User: The target is dephospho-CoA kinase from an actinomycete, the enzyme that completes coenzyme A synthesis. The chosen site is awkward: oily helix side chains sit among arginines, with an acidic residue and exposed loop backbone alongside. A binder has to cover the oily part without leaving charges unanswered. These are the sequences, with a 67-residue minibinder as the starting parent sequence.

Target: MGVPRILITGMSGVGKSTLLSALGDRGHRVIDTDYGPWKTADGLWDEPRVSELLDSVASVVVAGTVENQGRFYDRLDHRVLLSAPEEVILARVAHRTNNPYGRTESDRRDIRLNLRMIEPLLRTRATMELDGTDPVERLADRVEKLLLE

Starting binder: QNSRNERALLRLFNFFVSLFHPSPADEEALWERIVREKGLDLDDEEDFVELTEVVLEEVEEDWRRRQ

A model of the two together, with the target as the first chain:
Amino acid sequence: MGVPRILITGMSGVGKSTLLSALGDRGHRVIDTDYGPWKTADGLWDEPRVSELLDSVASVVVAGTVENQGRFYDRLDHRVLLSAPEEVILARVAHRTNNPYGRTESDRRDIRLNLRMIEPLLRTRATMELDGTDPVERLADRVEKLLLE
Amino acid sequence: QNSRNERALLRLFNFFVSLFHPSPADEEALWERIVREKGLDLDDEEDFVELTEVVLEEVEEDWRRRQ
């Protein structure tokens, strides 16, 4: 019985890391590509390394939003977009303590631009969209159902 | 200012190529339609915003036709 490979994608500030951590706490294999060895210096996924990961595991939940992620879409069973209203994202990045990105006007312009330009592309290829303002345990329940099918 | 908008457009284009796998001809045709038909100035913020909307509409329409 195959167990799916899932991507959680979405703009900075939507809560990808929090959701991924909740799934990891439940015992699922999770990879947050914002940390560790998964990106090259250009900020792109290291394609040989990601390819080897997908070849070597039965199931995995991967989180990330990078320009070359679509090259792997045919190898994923689900592509989950995590989204939230612009004002929620801006508030979250302004108040978080672990990442200073989002505190300048230049950062906020970038965030708005990415929401306008990139998120619609992610939405068009997504197999499921989740509301990042929902409680994290509810979001984790939704993703876990995909893993157990 | 100009390099920031150029980087943002490149980011959009790279996501488009990665997510939608256009043929080289479709990539060139999309770029040519955007540049030639709209005549938009990347240094003008309203034109830049309009350009991104045009790109998104074309990408979504192209994807729909291929389904």
């Amino acid at each position: 019985m195959g167990v799916p490979r899932i991507l959680i994608t979405g703009m900075s500030g939507v809560g990808k890391s929090t959701l991924l951590s909740a799934l990891g706490d439940r015992g699922h294999r999770v990879i947050d590509t914002d940390y560790g060895p998964w990106k090259t210096a250009d900020g792109l996924w290291d394609e040989p390394r990601v390819s080897e990961l997908l070849d070597s595991v039965a199931s995995v939940v991967v989180a990330g939003t990078v320009e070359n992620q679509g090259r792997f879409y045919d190898r994923l069973d689900h592509r989950v977009l995590l989204s939230a209203p612009e004002e929620v994202i801006l508030a979250r990045v302004a108040h978080r303590t672990n990442n200073p990105y989002g505190r300048t006007e230049s950062d906020r312009r970038d965030i708005r631009l990415n929401l306008r330009m990139i998120e619609p592309l992610l939405r068009t290829r997504a197999t499921m969209e989740l509301d990042g303002t929902d409680p994290v345990e509810r979001l984790a329940d939704r993703v876990e159902k995909l893993l157990l099918e | 200012q100009n390099s920031r908008n150029e980087r943002a457009l490149l980011r959009l284009f790279n996501f488009f190529v990665s997510l939608f796998h256009p043929s080289p001809a479709d990539e060139e045709a999309l770029w040519e339609r955007i540049v030639r038909e709209k005549g938009l100035d990347l240094d003008d913020e309203e034109d830049f915003v309009e350009l991104t909307e045009v790109v998104l509409e074309e990408v979504e329409e192209d994807w729909r036709r291929r389904q």

What does the binder hold at the outset?

Advisor: Two binder helices do the work. In helix 1, Phe15 sits among the target's Thr65, Val66, Glu67, Ile118 and Leu122, while Arg11 and Asn14 reach Glu67. In helix 3, Glu45 and Glu53 form salt bridges with the target's Arg109 and Arg116, and Leu56 covers Met117, Pro120 and Leu121. All of this, structures and outcomes alike, is computed; none of it was measured in an assay.

User: Take p.Arg11Val and p.Phe15Met in helix 1 with p.Glu45Asp and p.Val59Gly in helix 3. What happens?

Advisor: The variant is predicted to bind much more weakly, so the parent sequence stays. Val11 still touches the target's Glu67 but loses Ile118 and the hydrogen bond to Asn114. Met15 gives up Thr65, Val66 and Leu122, and Gly59 no longer reaches Leu121. Asp45 keeps its salt bridge with Arg109. Lost oily contact probably contributes, though four mutations share the result.

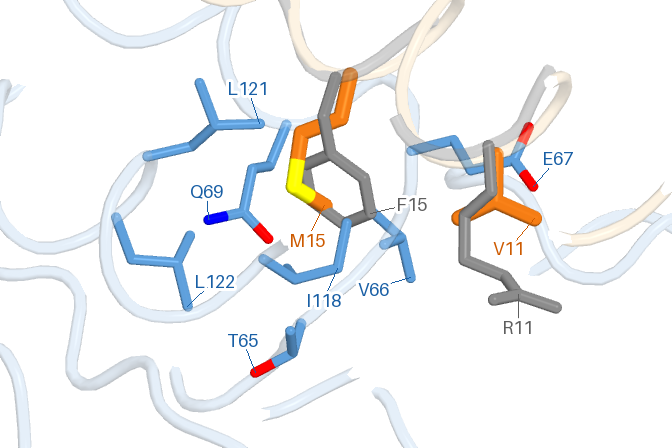
Binder mutations p.Phe15Met and p.Arg11Val near target Val66, Glu67 and Ile118, with the old side chains gray, the new ones orange and the target's residues blue. Dashes in these pictures mark polar contacts in a single prediction; some don't hold up in repeat predictions, and the text doesn't count them.

User: And p.Arg11Trp with p.Val49Trp and p.Glu53Tyr?

Advisor: Much weaker binding is predicted, and the parent sequence is kept. Trp11 lies against the target's Val66, Glu67 and Ile118 but lacks arginine's hydrogen bond to Asn114. Trp49 shifts from Arg116 to Leu113. Tyr53 has no negative charge to pair with Arg116, a likely cost, but the three mutations can't be separated.

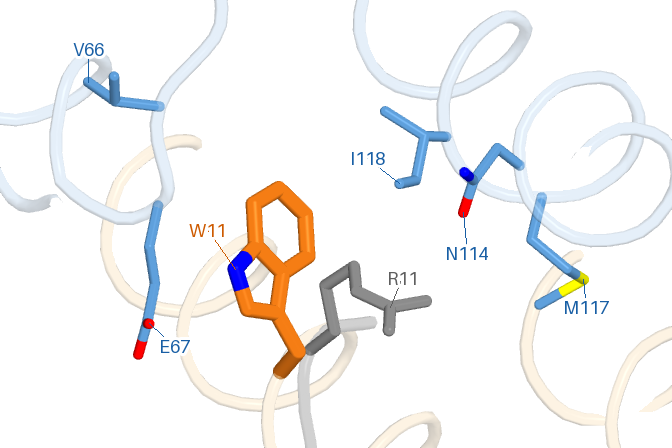
Binder mutation p.Arg11Trp beside target Val66, Glu67, Asn114 and Ile118.

User: Now a single mutation in helix 1, p.Leu19Val.

Advisor: This variant is predicted to bind more weakly, and the parent sequence remains. Val19 still touches the target's Tyr73 and Leu121, adds Arg125, and keeps its backbone hydrogen bond to Arg125. Elsewhere, binder Leu56 loses Met117 and Val59 loses Leu121. The shorter side chain may fill the site less well, with the effect showing up in helix 3.

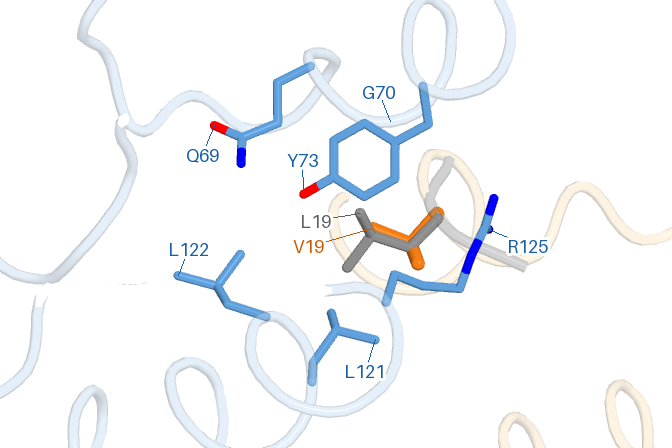
Binder mutation p.Leu19Val near target Tyr73, Leu121 and Arg125.

User: What about p.Arg11Ala, p.Glu53Leu and p.Val59Ala together?

Advisor: Predicted binding is much weaker; the parent sequence is unchanged. Ala11 only grazes the target's Glu67 and Ile118, and neither Leu53 nor Ala59 makes a steady contact. The salt bridge from Glu53 to Arg116 and the contact from Val59 to Leu121 are therefore gone. Small or uncharged replacements probably leave too little in place, but no single one can be blamed.

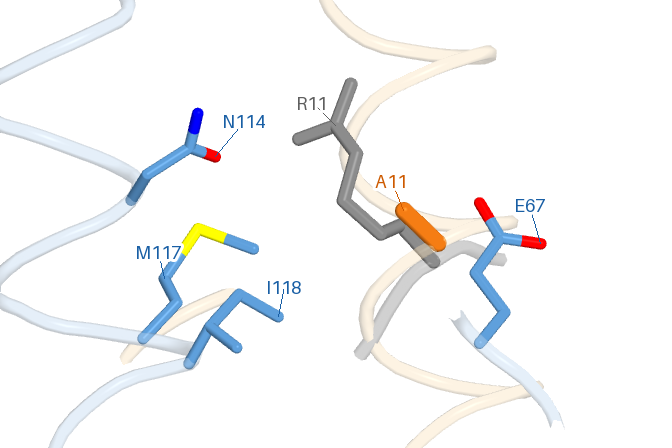
Binder mutation p.Arg11Ala near target Glu67, Asn114 and Ile118.

User: Next, p.Asn5Asp and p.Phe15Ser in helix 1, with p.Glu60Met in helix 3.

Advisor: This one is predicted to bind much more weakly, and it isn't carried forward. The model settles on no reliable placement, so new contacts can't be read. In the parent sequence, Asn5 hydrogen-bonds to the target's Arg109, Phe15 fills the area around Val66 and Ile118, and Glu60 makes only slight contact. Serine is small and polar, a likely poor substitute for phenylalanine there, but the trio hides its share.

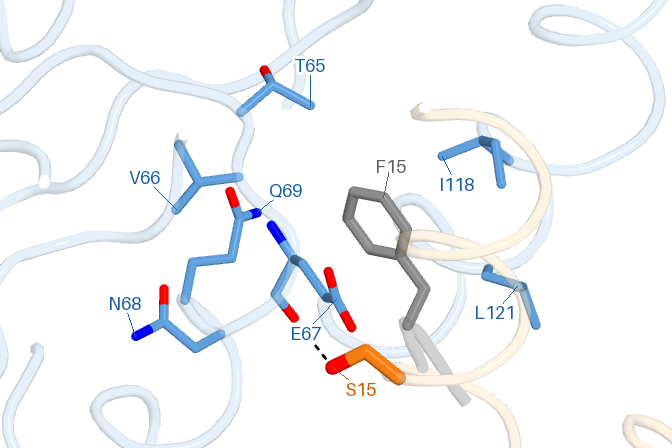
Binder mutation p.Phe15Ser near target Thr65, Val66, Glu67 and Ile118.

User: Try p.Leu56His alone, in helix 3.

Advisor: It is predicted to bind about as tightly as before, so the parent sequence stays in place. His56 still touches the target's Met117, Pro120 and Leu121, and its side chain adds a hydrogen bond to the backbone of Met117. That polar gain may offset the loss of an oily side chain.

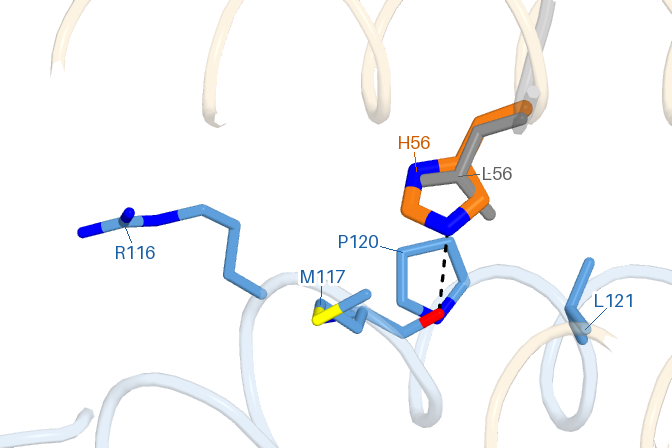
Binder mutation p.Leu56His near target Met117, Pro120 and Leu121.

User: And p.Phe15Ile on its own?

Advisor: Much weaker binding is predicted from this one mutation, and the parent sequence holds. Phe15 had reached the target's Thr65, Val66, Glu67, Ile118 and Leu122; with Ile15 the model finds no dependable arrangement. Isoleucine is oily too, so the missing aromatic ring is a plausible reason.

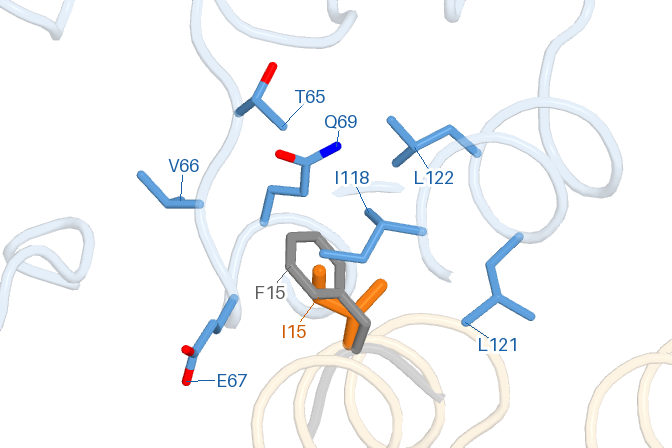
Binder mutation p.Phe15Ile near target Thr65, Val66, Ile118 and Leu122.

User: Then p.Ala8Val, p.Asn14Lys and p.Leu19Tyr in helix 1, with p.Glu53Trp in helix 3.

Advisor: The variant is predicted to bind much more weakly and is dropped. No trustworthy placement emerges. What was at stake is clear: Asn14's hydrogen bond to the target's Glu67, Leu19's contacts with Tyr73 and Leu121, and Glu53's salt bridge with Arg116. Trp53 can't replace that negative charge, which may matter, but the contacts don't apportion the loss.

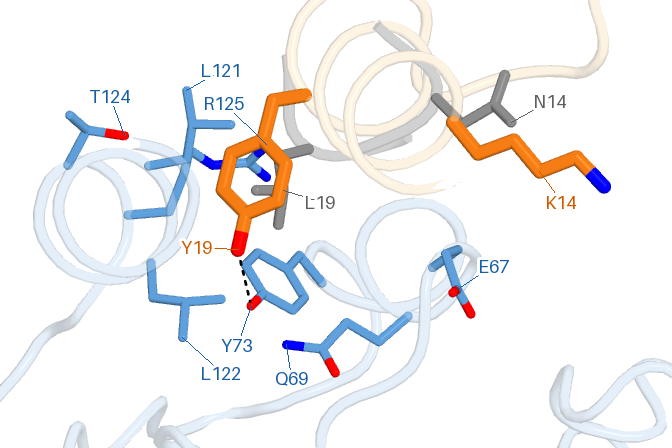
Binder mutations p.Leu19Tyr and p.Asn14Lys near target Glu67, Tyr73, Leu121 and Arg125.

User: How does p.Phe15Leu do?

Advisor: It is predicted to bind much more weakly, leaving the parent sequence as it was. Again the model gives no placement worth reading, so the contacts of Phe15 with the target's Val66, Ile118 and their neighbours have no visible successor. Leucine, like isoleucine, is oily but has no ring, which fits the same inference.

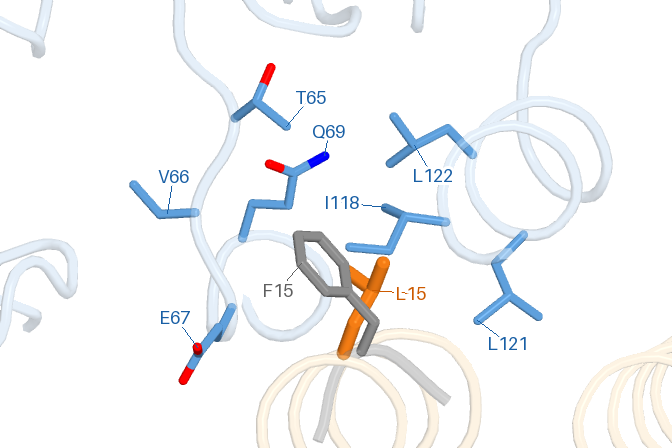
Binder mutation p.Phe15Leu near target Thr65, Val66, Ile118 and Leu122.

User: Here is another single mutation, p.Ala8Arg in helix 1.

Advisor: Weaker binding is predicted, and the parent sequence is retained. Ala8 had made only slight contact. Arg8 gains a salt bridge with the target's Asp110 and touches Leu113, but also brings its positive charge close to Arg109. Meanwhile binder Asn5 loses its hydrogen bond to Arg109. Repulsion between the two arginines may outweigh the new salt bridge.

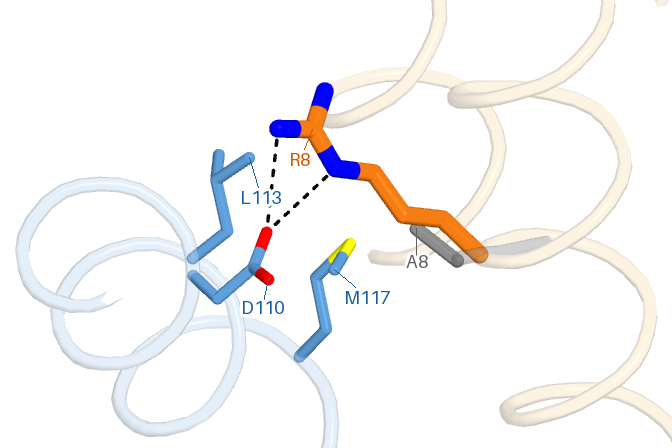
Binder mutation p.Ala8Arg near target Asp110, Leu113 and Met117.

User: What of p.Arg11Lys, p.Phe15Val and p.Leu56Ile?

Advisor: This variant is predicted to bind more weakly, so it goes no further. Lys11 keeps only the target's Glu67, Val15 keeps Glu67 and Ile118, and Ile56 gives up Leu121. Binder Asn5 also loses its bond to Arg109. The smaller Val15 probably covers less, yet the penalty is milder than for Ile15 or Leu15 alone, which the contacts don't explain.

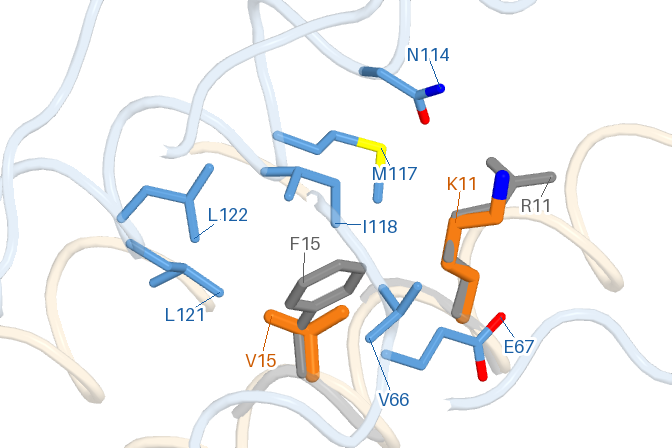
Binder mutations p.Phe15Val and p.Arg11Lys near target Val66, Glu67, Asn114 and Ile118.

User: Now p.Arg4Phe and p.Arg11Thr in helix 1, with p.Leu56His and p.Trp63Tyr in helix 3.

Advisor: It is predicted to bind more tightly and becomes the new parent sequence. Arg4 had sat near the target's Arg109, like charge beside like; Phe4 instead rests on Arg109, Asp110 and Leu113. Thr11 hydrogen-bonds to Glu67, His56 to Thr124 and Tyr63 to Arg125. Binder Glu46 also gains a salt bridge with Arg116, although Asn5 loses its bond to Arg109. Relief of the charge clash is a plausible help, but the four mutations came together.

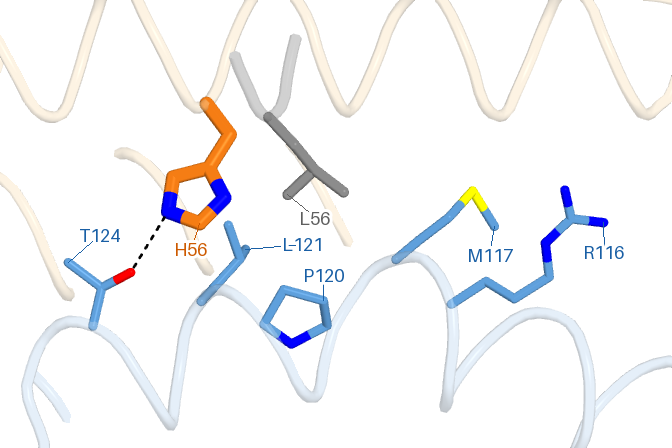
Binder mutation p.Leu56His near target Met117, Pro120, Leu121 and Thr124.

User: From that parent sequence, p.Thr52Ala in helix 3?

Advisor: Tighter binding is predicted, and this variant takes over as the parent sequence. Both Thr52 and Ala52 touch the target's Met117, so the listed contacts don't account for the gain. Removing a polar group next to an oily side chain may help.

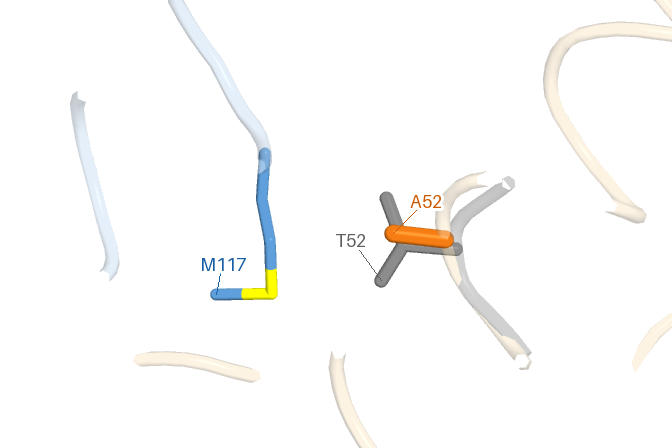
Binder mutation p.Thr52Ala beside target Met117.

User: Next, p.Leu12Phe, p.Phe20Glu and p.His21Glu, plus p.Tyr63Gln in helix 3.

Advisor: Much weaker binding is predicted, and the parent sequence stays. The model offers no firm placement. Before the change, Leu12 touches the target's Met117, Phe20 covers Leu121, Thr124 and Arg125, and Tyr63 contacts and hydrogen-bonds to Arg125; His21, in the loop after helix 1, does little. A charged Glu20 is probably a poor match for Leu121, but the blame can't be divided.

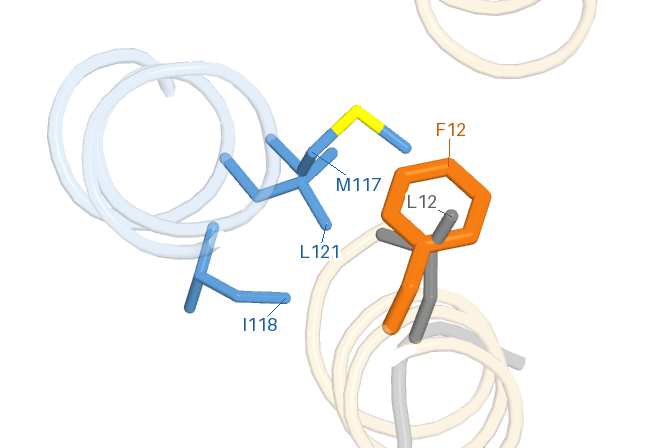
Binder mutation p.Leu12Phe near target Met117, Ile118 and Leu121.

User: And p.Thr11Tyr with p.Phe48Leu and p.His56Val?

Advisor: The variant is predicted to bind much more weakly, and the parent sequence is kept. Tyr11 touches the target's Glu67, Asn114 and Ile118 but loses threonine's hydrogen bond to Glu67. Val56 still covers Pro120 and Leu121 without histidine's bond to Thr124, and Leu48 holds on to Met117. Lost polar pairing may contribute, but the contacts don't fully explain so large a drop.

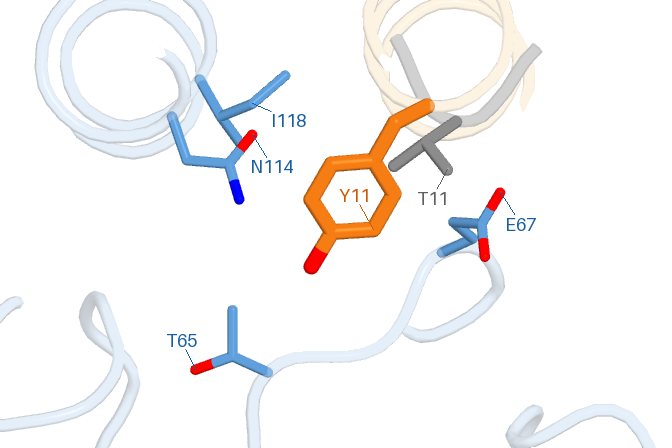
Binder mutation p.Thr11Tyr near target Thr65, Glu67, Asn114 and Ile118.

User: Consider p.Ala8Met, p.Glu45Asp and p.Phe48Leu.

Advisor: This variant is predicted to bind more tightly and becomes the parent sequence. Ala8 had no steady contact, whereas Met8 reaches the target's Leu113, Asn114 and Met117. Asp45 keeps its contact with Leu113 and adds a salt bridge with Arg109, and Leu48 stays on Met117. Extra oily cover from Met8 is a likely contributor, though not an isolated one.

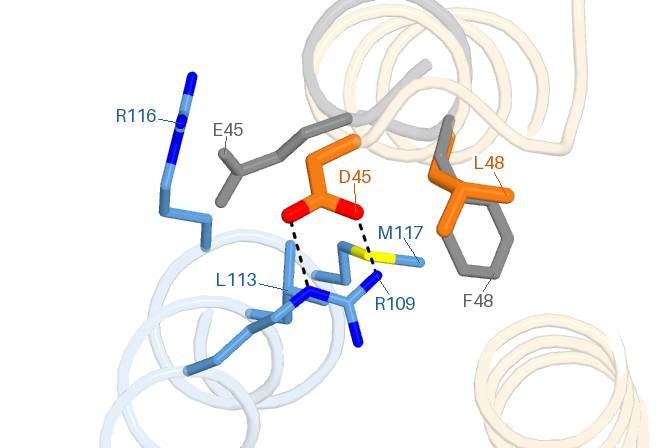
Binder mutations p.Glu45Asp and p.Phe48Leu near target Arg109, Leu113 and Met117.

User: What about p.Ser18Asp and p.Leu19Arg, with p.Ala52Gly in helix 3?

Advisor: It is predicted to bind much more weakly, so the parent sequence stands. No reliable placement appears. Ser18's side chain had hydrogen-bonded to the backbone of the target's Glu67 and Gly70, Leu19 had touched Tyr73, Leu121 and Arg125, and Ala52 had met Met117. Arg19 would put positive charge near Arg125, a plausible problem, but the mutations aren't separated.

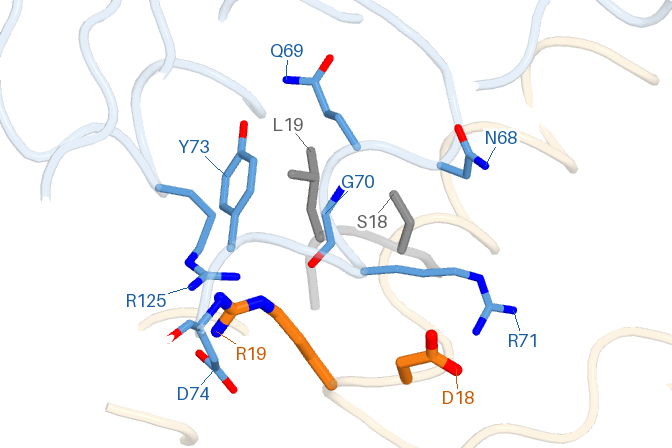
Binder mutations p.Ser18Asp and p.Leu19Arg, laid onto the earlier pose, near target Asn68, Gly70, Tyr73 and Arg125.

User: Which sequence comes out on top, and what does this target want from a binder?

Advisor: The best is the parent sequence that p.Ala8Met, p.Glu45Asp and p.Phe48Leu produced, predicted to bind far more tightly than the starting binder.

Final binder: QNSFNERMLLTLFNFFVSLFHPSPADEEALWERIVREKGLDLDDDEDLVELAEVVHEEVEEDYRRRQ

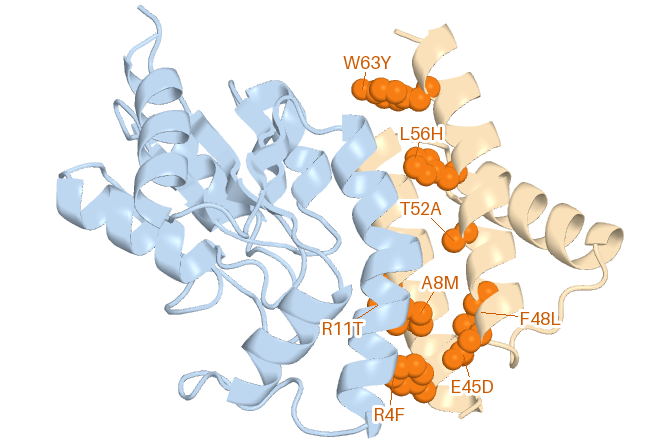
The whole final complex, target pale blue and binder pale orange, with the side chains that differ from the start as orange spheres.

The predictions favor an aromatic anchor at position 15, against the target's Val66, Ile118 and Leu122: isoleucine and leucine each fail there alone, and every other replacement tried sits in a losing combination. They favor leucine at 19, where valine alone is weaker, and alanine at 52 beside Met117.

Other preferences are less certain because mutations came together. Near Arg109 and Leu113, Phe4 and Met8 suit the site better than arginine appears to; Arg8 alone is weaker. Acids at 45 and 46 can answer Arg109 and Arg116. At 11, threonine bonded to Glu67 belongs to a winning set, while valine, tryptophan, alanine, lysine and tyrosine all sit in losing ones. At 56, histidine is neutral alone and part of a winning set. Ser18 is best left to hold the loop backbone.

What to avoid, on these predictions, is trimming the Phe15 anchor, adding positive charge beside the target's arginines, or judging a mutation by its number of contacts alone.